The target is the gamma-butyrobetaine hydroxylase-like N-terminal domain-containing protein from Fibrobacterota.

Target sequence (residues named without a prefix): MLQPKKFFRTPDGKLGVEWNDGTRGACSIRDLRCACPCALCVDEHTGVKTLDDSTVSNDIKLVKVQSVGRYAATLSFSDGHSSGIYPYDKLKDLTDLG

Starting antibody Fv (heavy chain H: and light chain L:, each numbered sequentially): VH: QVQLQESGPGLVKPSETLSLTCTVSGFSVSSNDLHWVRQAPGKGLEWLGVIYQKGFPNYNTPFTSRLTISVDTSKNQFSLKLSSVTAADTAVYYCAREEDDLIAHWGQGTLVTVSS VL: EIVLTQSPDFQSVTPKEKVTITCRASQSVEEDLHWYQQKPDQSPKLLIKHVSTLESGIPSRFSGSGSGTDFTLTINSLEAEDAATYYCQQNDFQAATFGQGTKLEIK

Predicted complex (target, then binder):
Amino acid sequence: MLQPKKFFRTPDGKLGVEWNDGTRGACSIRDLRCACPCALCVDEHTGVKTLDDSTVSNDIKLVKVQSVGRYAATLSFSDGHSSGIYPYDKLKDLTDLG
Amino acid sequence: QVQLQESGPGLVKPSETLSLTCTVSGFSVSSNDLHWVRQAPGKGLEWLGVIYQKGFPNYNTPFTSRLTISVDTSKNQFSLKLSSVTAADTAVYYCAREEDDLIAHWGQGTLVTVSS
Amino acid sequence: EIVLTQSPDFQSVTPKEKVTITCRASQSVEEDLHWYQQKPDQSPKLLIKHVSTLESGIPSRFSGSGSGTDFTLTINSLEAEDAATYYCQQNDFQAATFGQGTKLEIK
Repeated sequence: MLQPKKFFRTPDGKLGVEWNDGTRGACSIRDLRCACPCALCVDEHTGVKTLDDSTVSNDIKLVKVQSVGRYAATLSFSDGHSSGIYPYDKLKDLTDLG
Repeated sequence: QVQLQESGPGLVKPSETLSLTCTVSGFSVSSNDLHWVRQAPGKGLEWLGVIYQKGFPNYNTPFTSRLTISVDTSKNQFSLKLSSVTAADTAVYYCAREEDDLIAHWGQGTLVTVSS
Repeated sequence: EIVLTQSPDFQSVTPKEKVTITCRASQSVEEDLHWYQQKPDQSPKLLIKHVSTLESGIPSRFSGSGSGTDFTLTINSLEAEDAATYYCQQNDFQAATFGQGTKLEIK
């Protein structure tokens, strides 16, 4: 249902998204990285965040955005981390705050 | 002041590995995103790749099988290795430092000729 | 991958004239479009960032405009030292891309 029409880079370096309902949002790359939902960053069984945000550089970059099916995208970062699959409703929530 | 200087052999034989070093001053290689760009004689600029400050590289697609970018923090240097070169790899090679997500500080460039 | 196509490839220009160089992206890059200047036998120099913002120390005779896929670099009242090759450049999340260049020569 909710799907991105495009991803783009904002002038201040954020990930911008235009959604299929015509709305736009943006999120800093650091906030995206700190919100990674993968098993290395969030304990799969308890749901407790295991990533220590202080280990994520303020200069972290987004290297790649790749769709996974019709409902999520993988994000690859400049620290080599690429294991997170971000459902589009999570991306919507993250980019609405930014 | 920020400075970058390329060094390495000016002549490389076909099929061998082209190897260049960029020596930097005024900043640390471990705190910066660092690029290699080349320019064939009479041609335009071609981005080769970047190495991010955490040591993770990202290469331009045509070069992924032949290109290695690495960092030596103890010498404050970063390097380029391009394997299996041909005459098409003859170019001026630039190392560069990123600032504000843009390639802003460039070395002087060094010409590498691939020839028998 | 995004291809940037500049026009013209070459232009012979007269000092004090207005010069316009175009860059077209194969798909929208929003405002992620930058311009570099390369004088003969020199390294490239960042000129304009994010379509229209002049880099520090760049003369005000340079300006940029456009959005999406169509962009323009303008030099108002050309100076002799502006003889150079100009490149547009964009950064998508996967790679940097340069246009093929536009060479300006003074008549």

All structures and shifts in binding described here are a computer model's predictions, not measurements.

Trial 1. What happens when the starting design takes H:F56L and L:F93D?

Prediction: The variant ranks far worse, and the starting design remains the parent sequence. Originally, H:F56 rests against target G80, while L:F93 in CDR-L3 nestles among target F8, R9, L15 and L62. The variant cannot be placed reliably, so its contacts are unknown. Putting a charge in that largely nonpolar patch is probably costly, although either change could contribute.

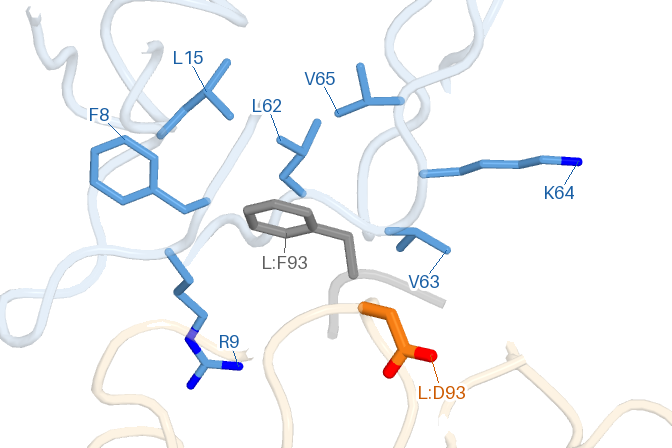
L:F93D overlaid on the earlier pose near target F8, R9, L15 and L62, with the old side chain gray, the new one orange and target residues blue. Only one of the repeated predictions is pictured each time, with dashes for its possible hydrogen bonds; only those that persist from model to model count as bonds in the text.

Trial 2. How does H:N58H fare on its own?

Prediction: It ranks better and becomes the parent sequence. Both side chains at this CDR-H2 position touch target V63, and the histidine ring may cover the valine more fully. Elsewhere, L:D32 gains a salt bridge to target R9 and L:Q94 loses its backbone hydrogen bond to V63, so the benefit need not be local.

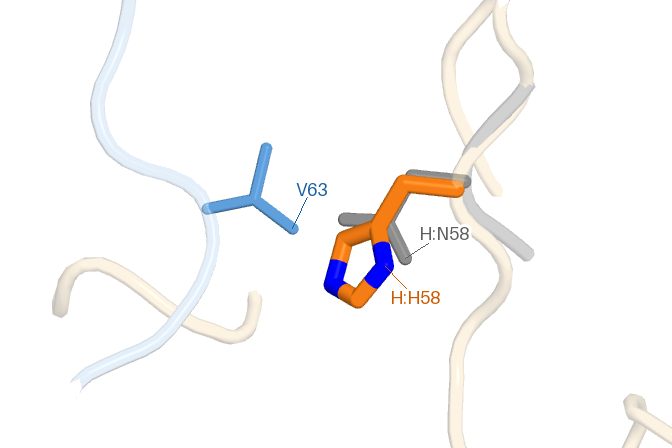
H:N58H beside target V63.

Trial 3. What comes of combining H:D33N, H:F56R and L:N91V?

Prediction: This combination ranks far worse and is dropped. In CDR-H1, H:D33 forms a salt bridge with target K61, which the neutral asparagine only grazes. H:R56 keeps the phenylalanine's contact with target G80 but not with S78. L:V91 lies against target R9 without the hydrogen bond that L:N91 makes. The lost charge pair is a plausible cause, but the three effects cannot be separated.

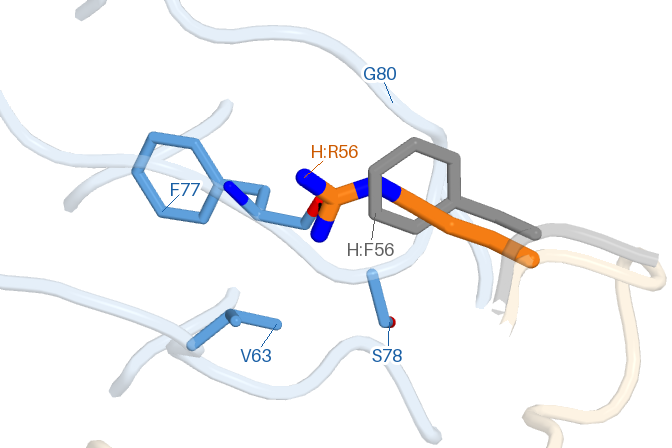
H:F56R with target V63, F77, S78 and G80.

Trial 4. Where do H:Y52D and L:Q94M leave the design?

Prediction: It ranks far worse, so the parent sequence stands. H:Y52 in CDR-H2 lies across target K61, V63 and S78, and L:Q94 touches target K64. The variant docks differently, with H:D52 hydrogen bonding to target S67 and L:M94 meeting target F7 and V65. The move suggests that the replaced residues, perhaps chiefly the tyrosine, help hold the original orientation.

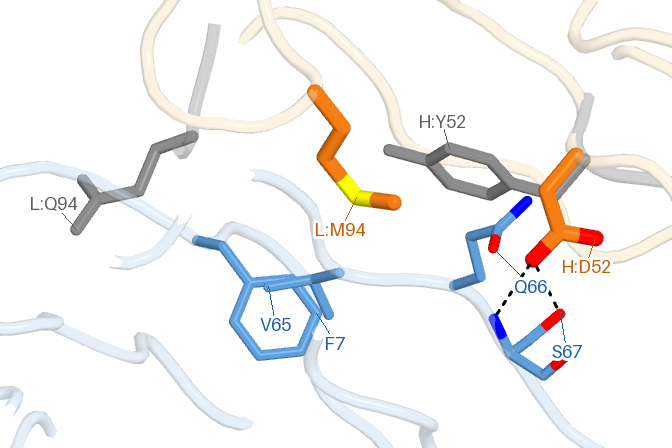
H:Y52D and L:Q94M near target F7, V65, Q66 and S67, with the old binder overlaid on the new pose.

Trial 5. What is the effect of H:Y52F with H:D101S?

Prediction: The pair ranks about the same and is not carried forward. H:F52 keeps the contacts with target K61, V63 and S78, suggesting that the tyrosine hydroxyl is dispensable. In CDR-H3, H:S101 gives up the aspartate's salt bridge to K61 and only brushes target R9 and K61. L:D32 and L:N91 also lose contacts with R9. The contacts do not explain why these losses cost so little.

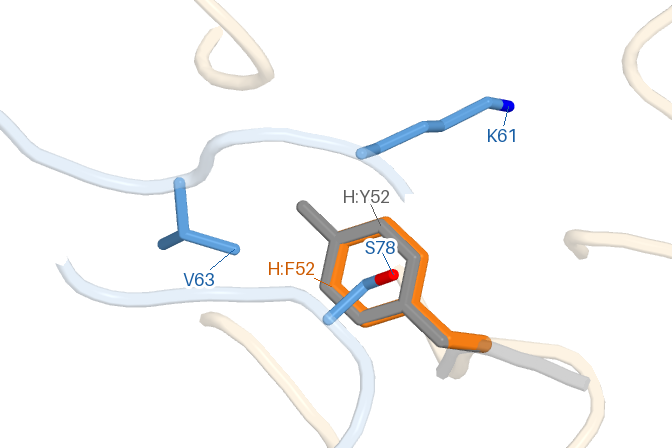
H:Y52F against target K61, V63 and S78.

Trial 6. How does H:Y52H compare with the parent sequence?

Prediction: Histidine ranks worse, and tyrosine stays. The new ring still meets target K61, V63 and S78, and H:F56 even adds a contact with target D79. With the same partners present, the difference may lie in the fit: a smaller, more polar ring is likely a poorer cover for valine and the hydrocarbon stem of lysine.

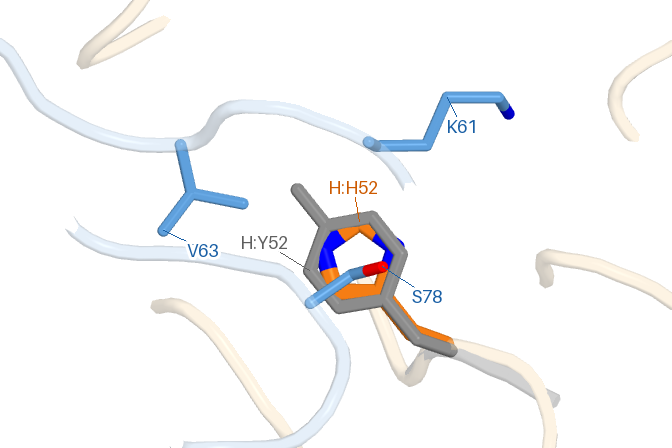
H:Y52H against target K61, V63 and S78.

Trial 7. What does the single change H:D101Y do?

Prediction: The design ranks better and is the new parent sequence. The aspartate engages only target K61. Tyrosine gives up that salt bridge but still leans on K61, extends to target D12 and G13, and makes a backbone hydrogen bond with target R9. Nearby, L:N91 trades its hydrogen bond to R9 for simple contact. Broader coverage of this part of the target appears to outweigh the charge pair, perhaps because H:D33 and H:E98 already supply acids for K61.

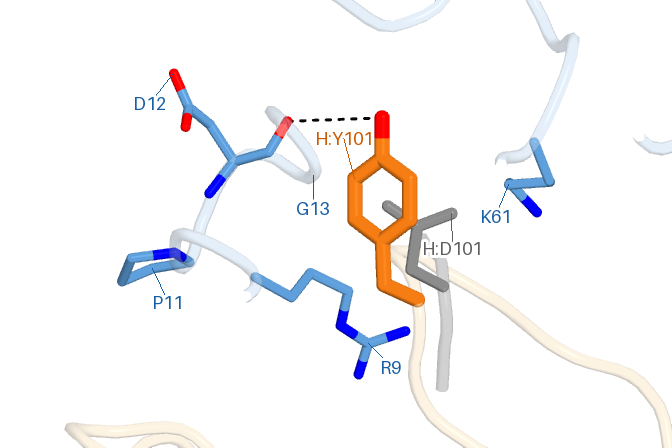
H:D101Y among target R9, P11, D12, G13 and K61.

Trial 8. What follows from H:F56Y together with H:Y101D?

Prediction: The result ranks worse, and neither change is kept. H:D101 recovers its salt bridge to target K61, and L:N91 its hydrogen bond to target R9, but the tyrosine's contacts with target R9, D12 and G13 disappear. H:Y56 touches target D79 and G80 in place of S78 and G80. Undoing the previous gain could account for the decline, leaving the effect of H:F56Y uncertain.

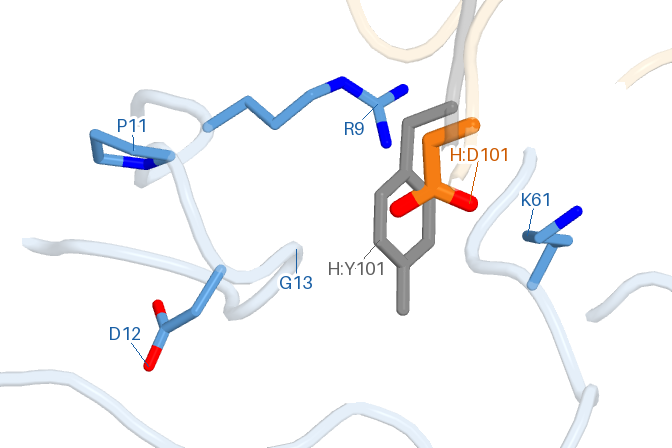
H:Y101D among target R9, P11, D12, G13 and K61.

Trial 9. How does the design respond to L:H34Y?

Prediction: It ranks worse, so the histidine is retained. L:H34 in CDR-L1 only skims target R9, and tyrosine finds no consistent partner on the target. The losses appear on the other chain: H:Y101 loses its hydrogen bond with R9 and its contact with target D12, and H:F56 leaves target S78. The added bulk may disturb how the heavy chain loops are presented.

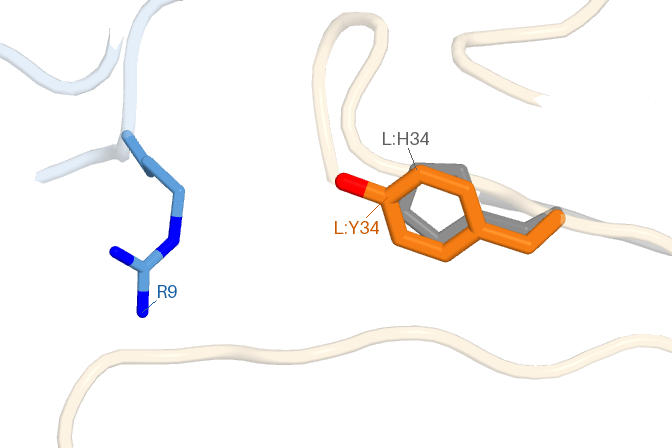
L:H34Y near target R9.

Trial 10. What happens with H:K54S and L:Q94E?

Prediction: Together they rank better, and both enter the parent sequence. H:K54 in CDR-H2 hardly reaches target S57, whereas the short serine hydrogen bonds to the backbone of target S78. L:E94 keeps the glutamine's contact with target K64, adds a salt bridge to it, and forms a backbone-to-backbone hydrogen bond with target V63. Either change could help, and both make the binder more negative, which may suit this lysine- and arginine-rich site.

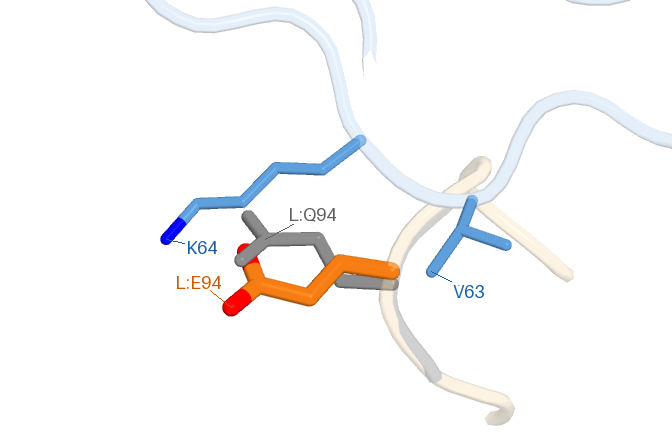
L:Q94E beside target V63 and K64.

Trial 11. How do H:Y52F, H:H58V and L:S28D perform as a set?

Prediction: The set ranks better and becomes the parent sequence. In CDR-L1, L:D28 turns the serine's hydrogen bond with target K6 into a salt bridge. H:F52 still covers target K61, V63 and S78, while H:V58 gives V63 a nonpolar neighbour. H:F56 gains target D79, and L:F93 gains target F7 and a backbone hydrogen bond with target R9, although L:E94 lets go of target K64. The new charge pair and the more hydrophobic surroundings of V63 are both plausible contributors.

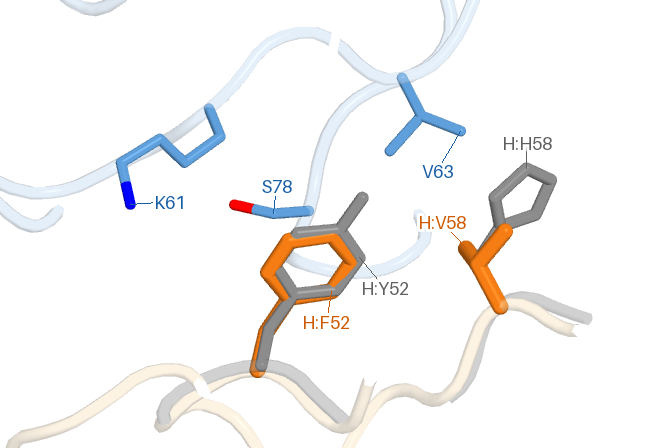
H:Y52F and H:H58V with target K61, V63 and S78.

Trial 12. What results from pairing H:F52T with L:E94S?

Prediction: This variant ranks far worse and is discarded. H:T52 keeps target K61 and hydrogen bonds to target D59, but lacks the ring's contacts with V63 and S78. L:E94, which in the parent sequence now pairs with target R9, loses that salt bridge as serine, still touching K61 and bonding to the backbone of target L62. H:S54, H:F56 and H:Y101 also lose contacts, and H:D33 comes close to the like charge of D59. The new hydrogen bonds seem unable to repay such widespread disruption.

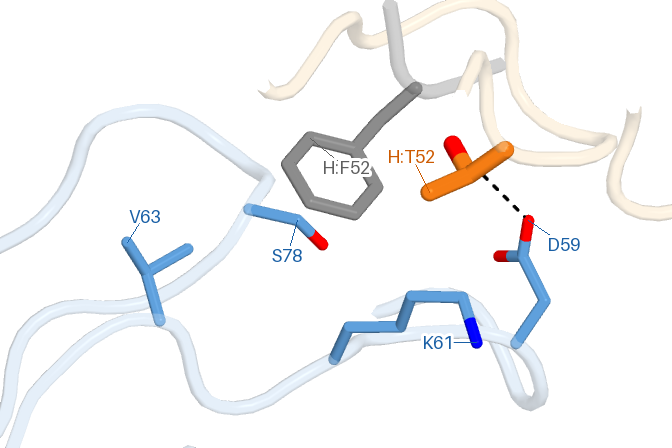
H:F52T with target D59, K61, V63 and S78.

Trial 13. Where does a design carrying H:Q53R and L:F93V land?

Prediction: It ranks far worse, leaving the parent sequence unchanged. H:R53 adds a salt bridge to the glutamine's contact with target D59, but brings positive charge near target K61. L:F93 reaches target F7, F8, R9, L15, L62, V63 and V65, whereas valine meets only L62 and K64. H:Y101, L:N91 and L:E94 all lose interactions with R9. An underfilled hydrophobic patch is a likely cause, possibly compounded by repulsion at H:R53.

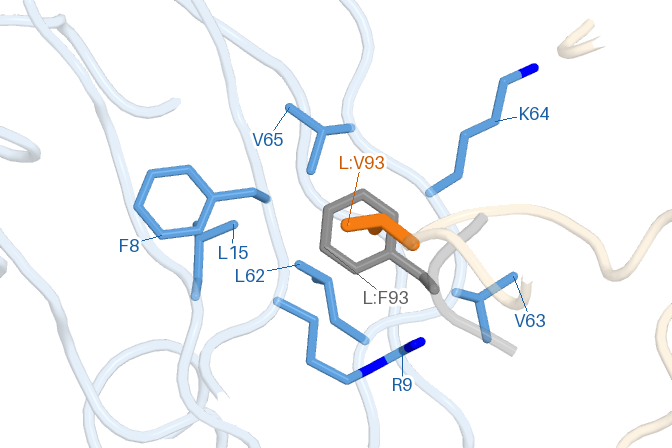
L:F93V among target F8, R9, L15, L62, V63, K64 and V65.

Trial 14. What do H:F56V, H:E98D and L:F93L do in combination?

Prediction: They rank worse and are not adopted. H:V56 scarcely reaches the target loop from S78 to G80, which phenylalanine covers. H:D98 in CDR-H3 preserves the salt bridge to target K61. L:L93 holds target F7, R9 and V65 but loses F8, L15, L62 and V63, and H:Y101 loses its hydrogen bond with R9. Both smaller hydrophobic residues leave target surface uncovered, which may explain the decline.

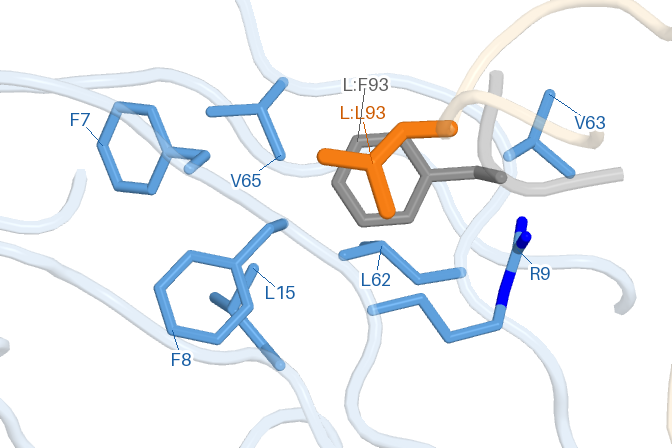
L:F93L among target F7, F8, R9, L15, L62, V63 and V65.

Trial 15. How does H:Y101T fare alongside L:E94D?

Prediction: The pair ranks far worse and is set aside. L:D94 retains the glutamate's salt bridge to target R9 and its contact with target K61. H:T101, however, makes only glancing contact with K61, losing the tyrosine's hydrogen bonds with R9 and the target D12 backbone, along with its cover of D12 and G13. The contacts point toward the missing tyrosine, though this change is not tested alone.

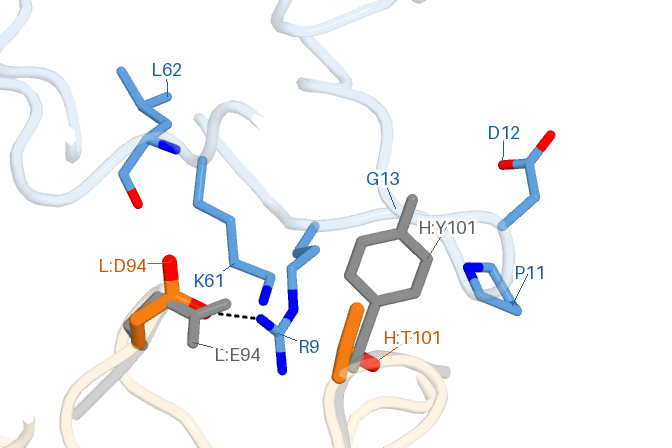
H:Y101T and L:E94D with target R9, P11, D12, G13, K61 and L62.

Trial 16. What is the effect of H:F52I alone?

Prediction: Isoleucine ranks far worse, so phenylalanine stays. H:I52 touches target K61 and S78 but misses V63. H:F56 picks up V63 while leaving target D79, L:F93 loses V63, and L:D32 loses its salt bridge to target R9. Hydrophobicity alone seems insufficient here. Taken with the other substitutions at this position, the result suggests a need for a broad, flat, six-membered ring.

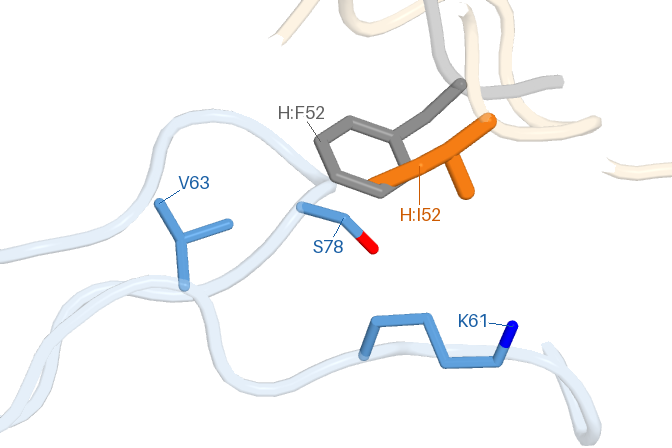
H:F52I near target K61, V63 and S78.

Trial 17. What comes of L:F93W with L:E94F?

Prediction: The design ranks far worse, and the parent sequence is retained. Although larger, L:W93 contacts only target F8, R9, L15 and L62, losing F7, V63, V65 and the hydrogen bond with R9. L:F94 rests on V63 and cannot replace the glutamate's salt bridge to R9. H:Y101 also loses its hydrogen bond with R9 and its contact with target D12. A poorly fitting ring, the missing charge or both may be responsible.

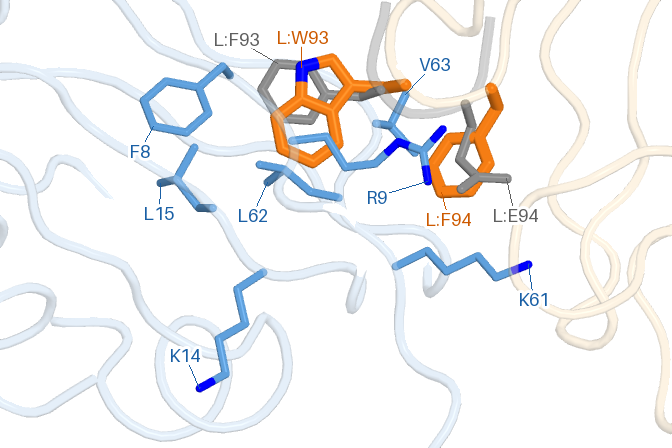
L:F93W and L:E94F with target F8, R9, L15, K61, L62 and V63.

Trial 18. How do H:D33Y, H:Y101W and L:F93M compare with the parent sequence?

Prediction: They rank far worse and are not kept. The changes replace an acid paired with target K61, the tyrosine spanning target R9, D12, G13 and K61, and the phenylalanine in the hydrophobic patch. No dependable arrangement of the complex emerges, so there are no new contacts to show which change matters most.

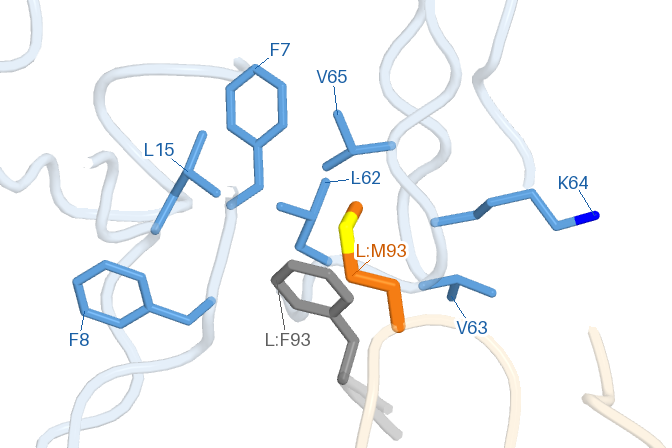
L:F93M overlaid on the earlier pose near target F7, F8, L15, L62, V63 and V65.

The best design overall comes from trial 11 and ranks far better than the start, with a confidently predicted interface. Relative to the starting sequence, it carries H:Y52F, H:K54S, H:N58V (by way of histidine), H:D101Y, L:S28D and L:Q94E.

Final sequence: VH: QVQLQESGPGLVKPSETLSLTCTVSGFSVSSNDLHWVRQAPGKGLEWLGVIFQSGFPVYNTPFTSRLTISVDTSKNQFSLKLSSVTAADTAVYYCAREEDYLIAHWGQGTLVTVSS VL: EIVLTQSPDFQSVTPKEKVTITCRASQDVEEDLHWYQQKPDQSPKLLIKHVSTLESGIPSRFSGSGSGTDFTLTINSLEAEDAATYYCQQNDFEAATFGQGTKLEIK

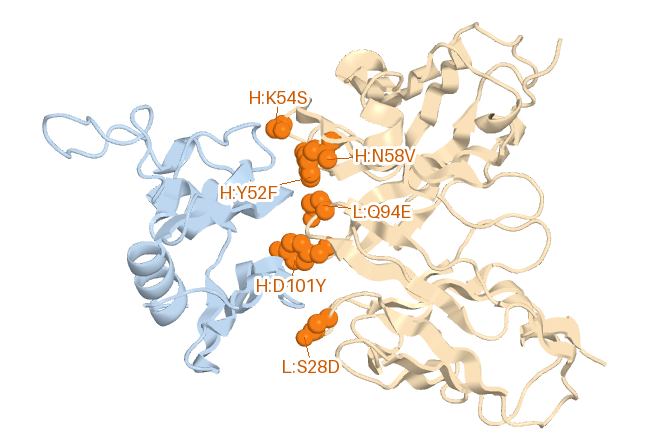
The whole final complex, with the target pale blue, the binder pale orange and side chains that differ from the start shown as orange spheres.

Against this target, the predictions favor an interface carried by well-fitted aromatic rings. H:52 suits phenylalanine or tyrosine, lying across target K61, V63 and S78. H:101 does best with tyrosine, reaching from K61 to target R9, D12 and G13. Phenylalanine is favored at L:93, in the patch around target F7, F8, L15, L62 and V65, and at H:56, over the target loop from S78 to G80, although replacements at these two positions are only tested alongside other changes.

Around the rings, the predictions favor acids facing the target's positive charges: H:D33 and H:E98 for K61, L:D28 and L:E30 for K6, L:E30 also for R24, and L:D32 and L:E94 for R9. Smaller residues complete the best design, with H:S54 bonding to the target S78 backbone and H:V58 against target V63.

The predictions argue against shrinking the rings or exchanging them for aliphatic or small polar side chains. Extra bulk is no sure remedy, since tyrosine at L:34 and the combinations containing tryptophan all rank lower. A salt bridge is also not worth keeping at any price: at H:101, a ring with broad contact is predicted to bind better than an additional acid for K61.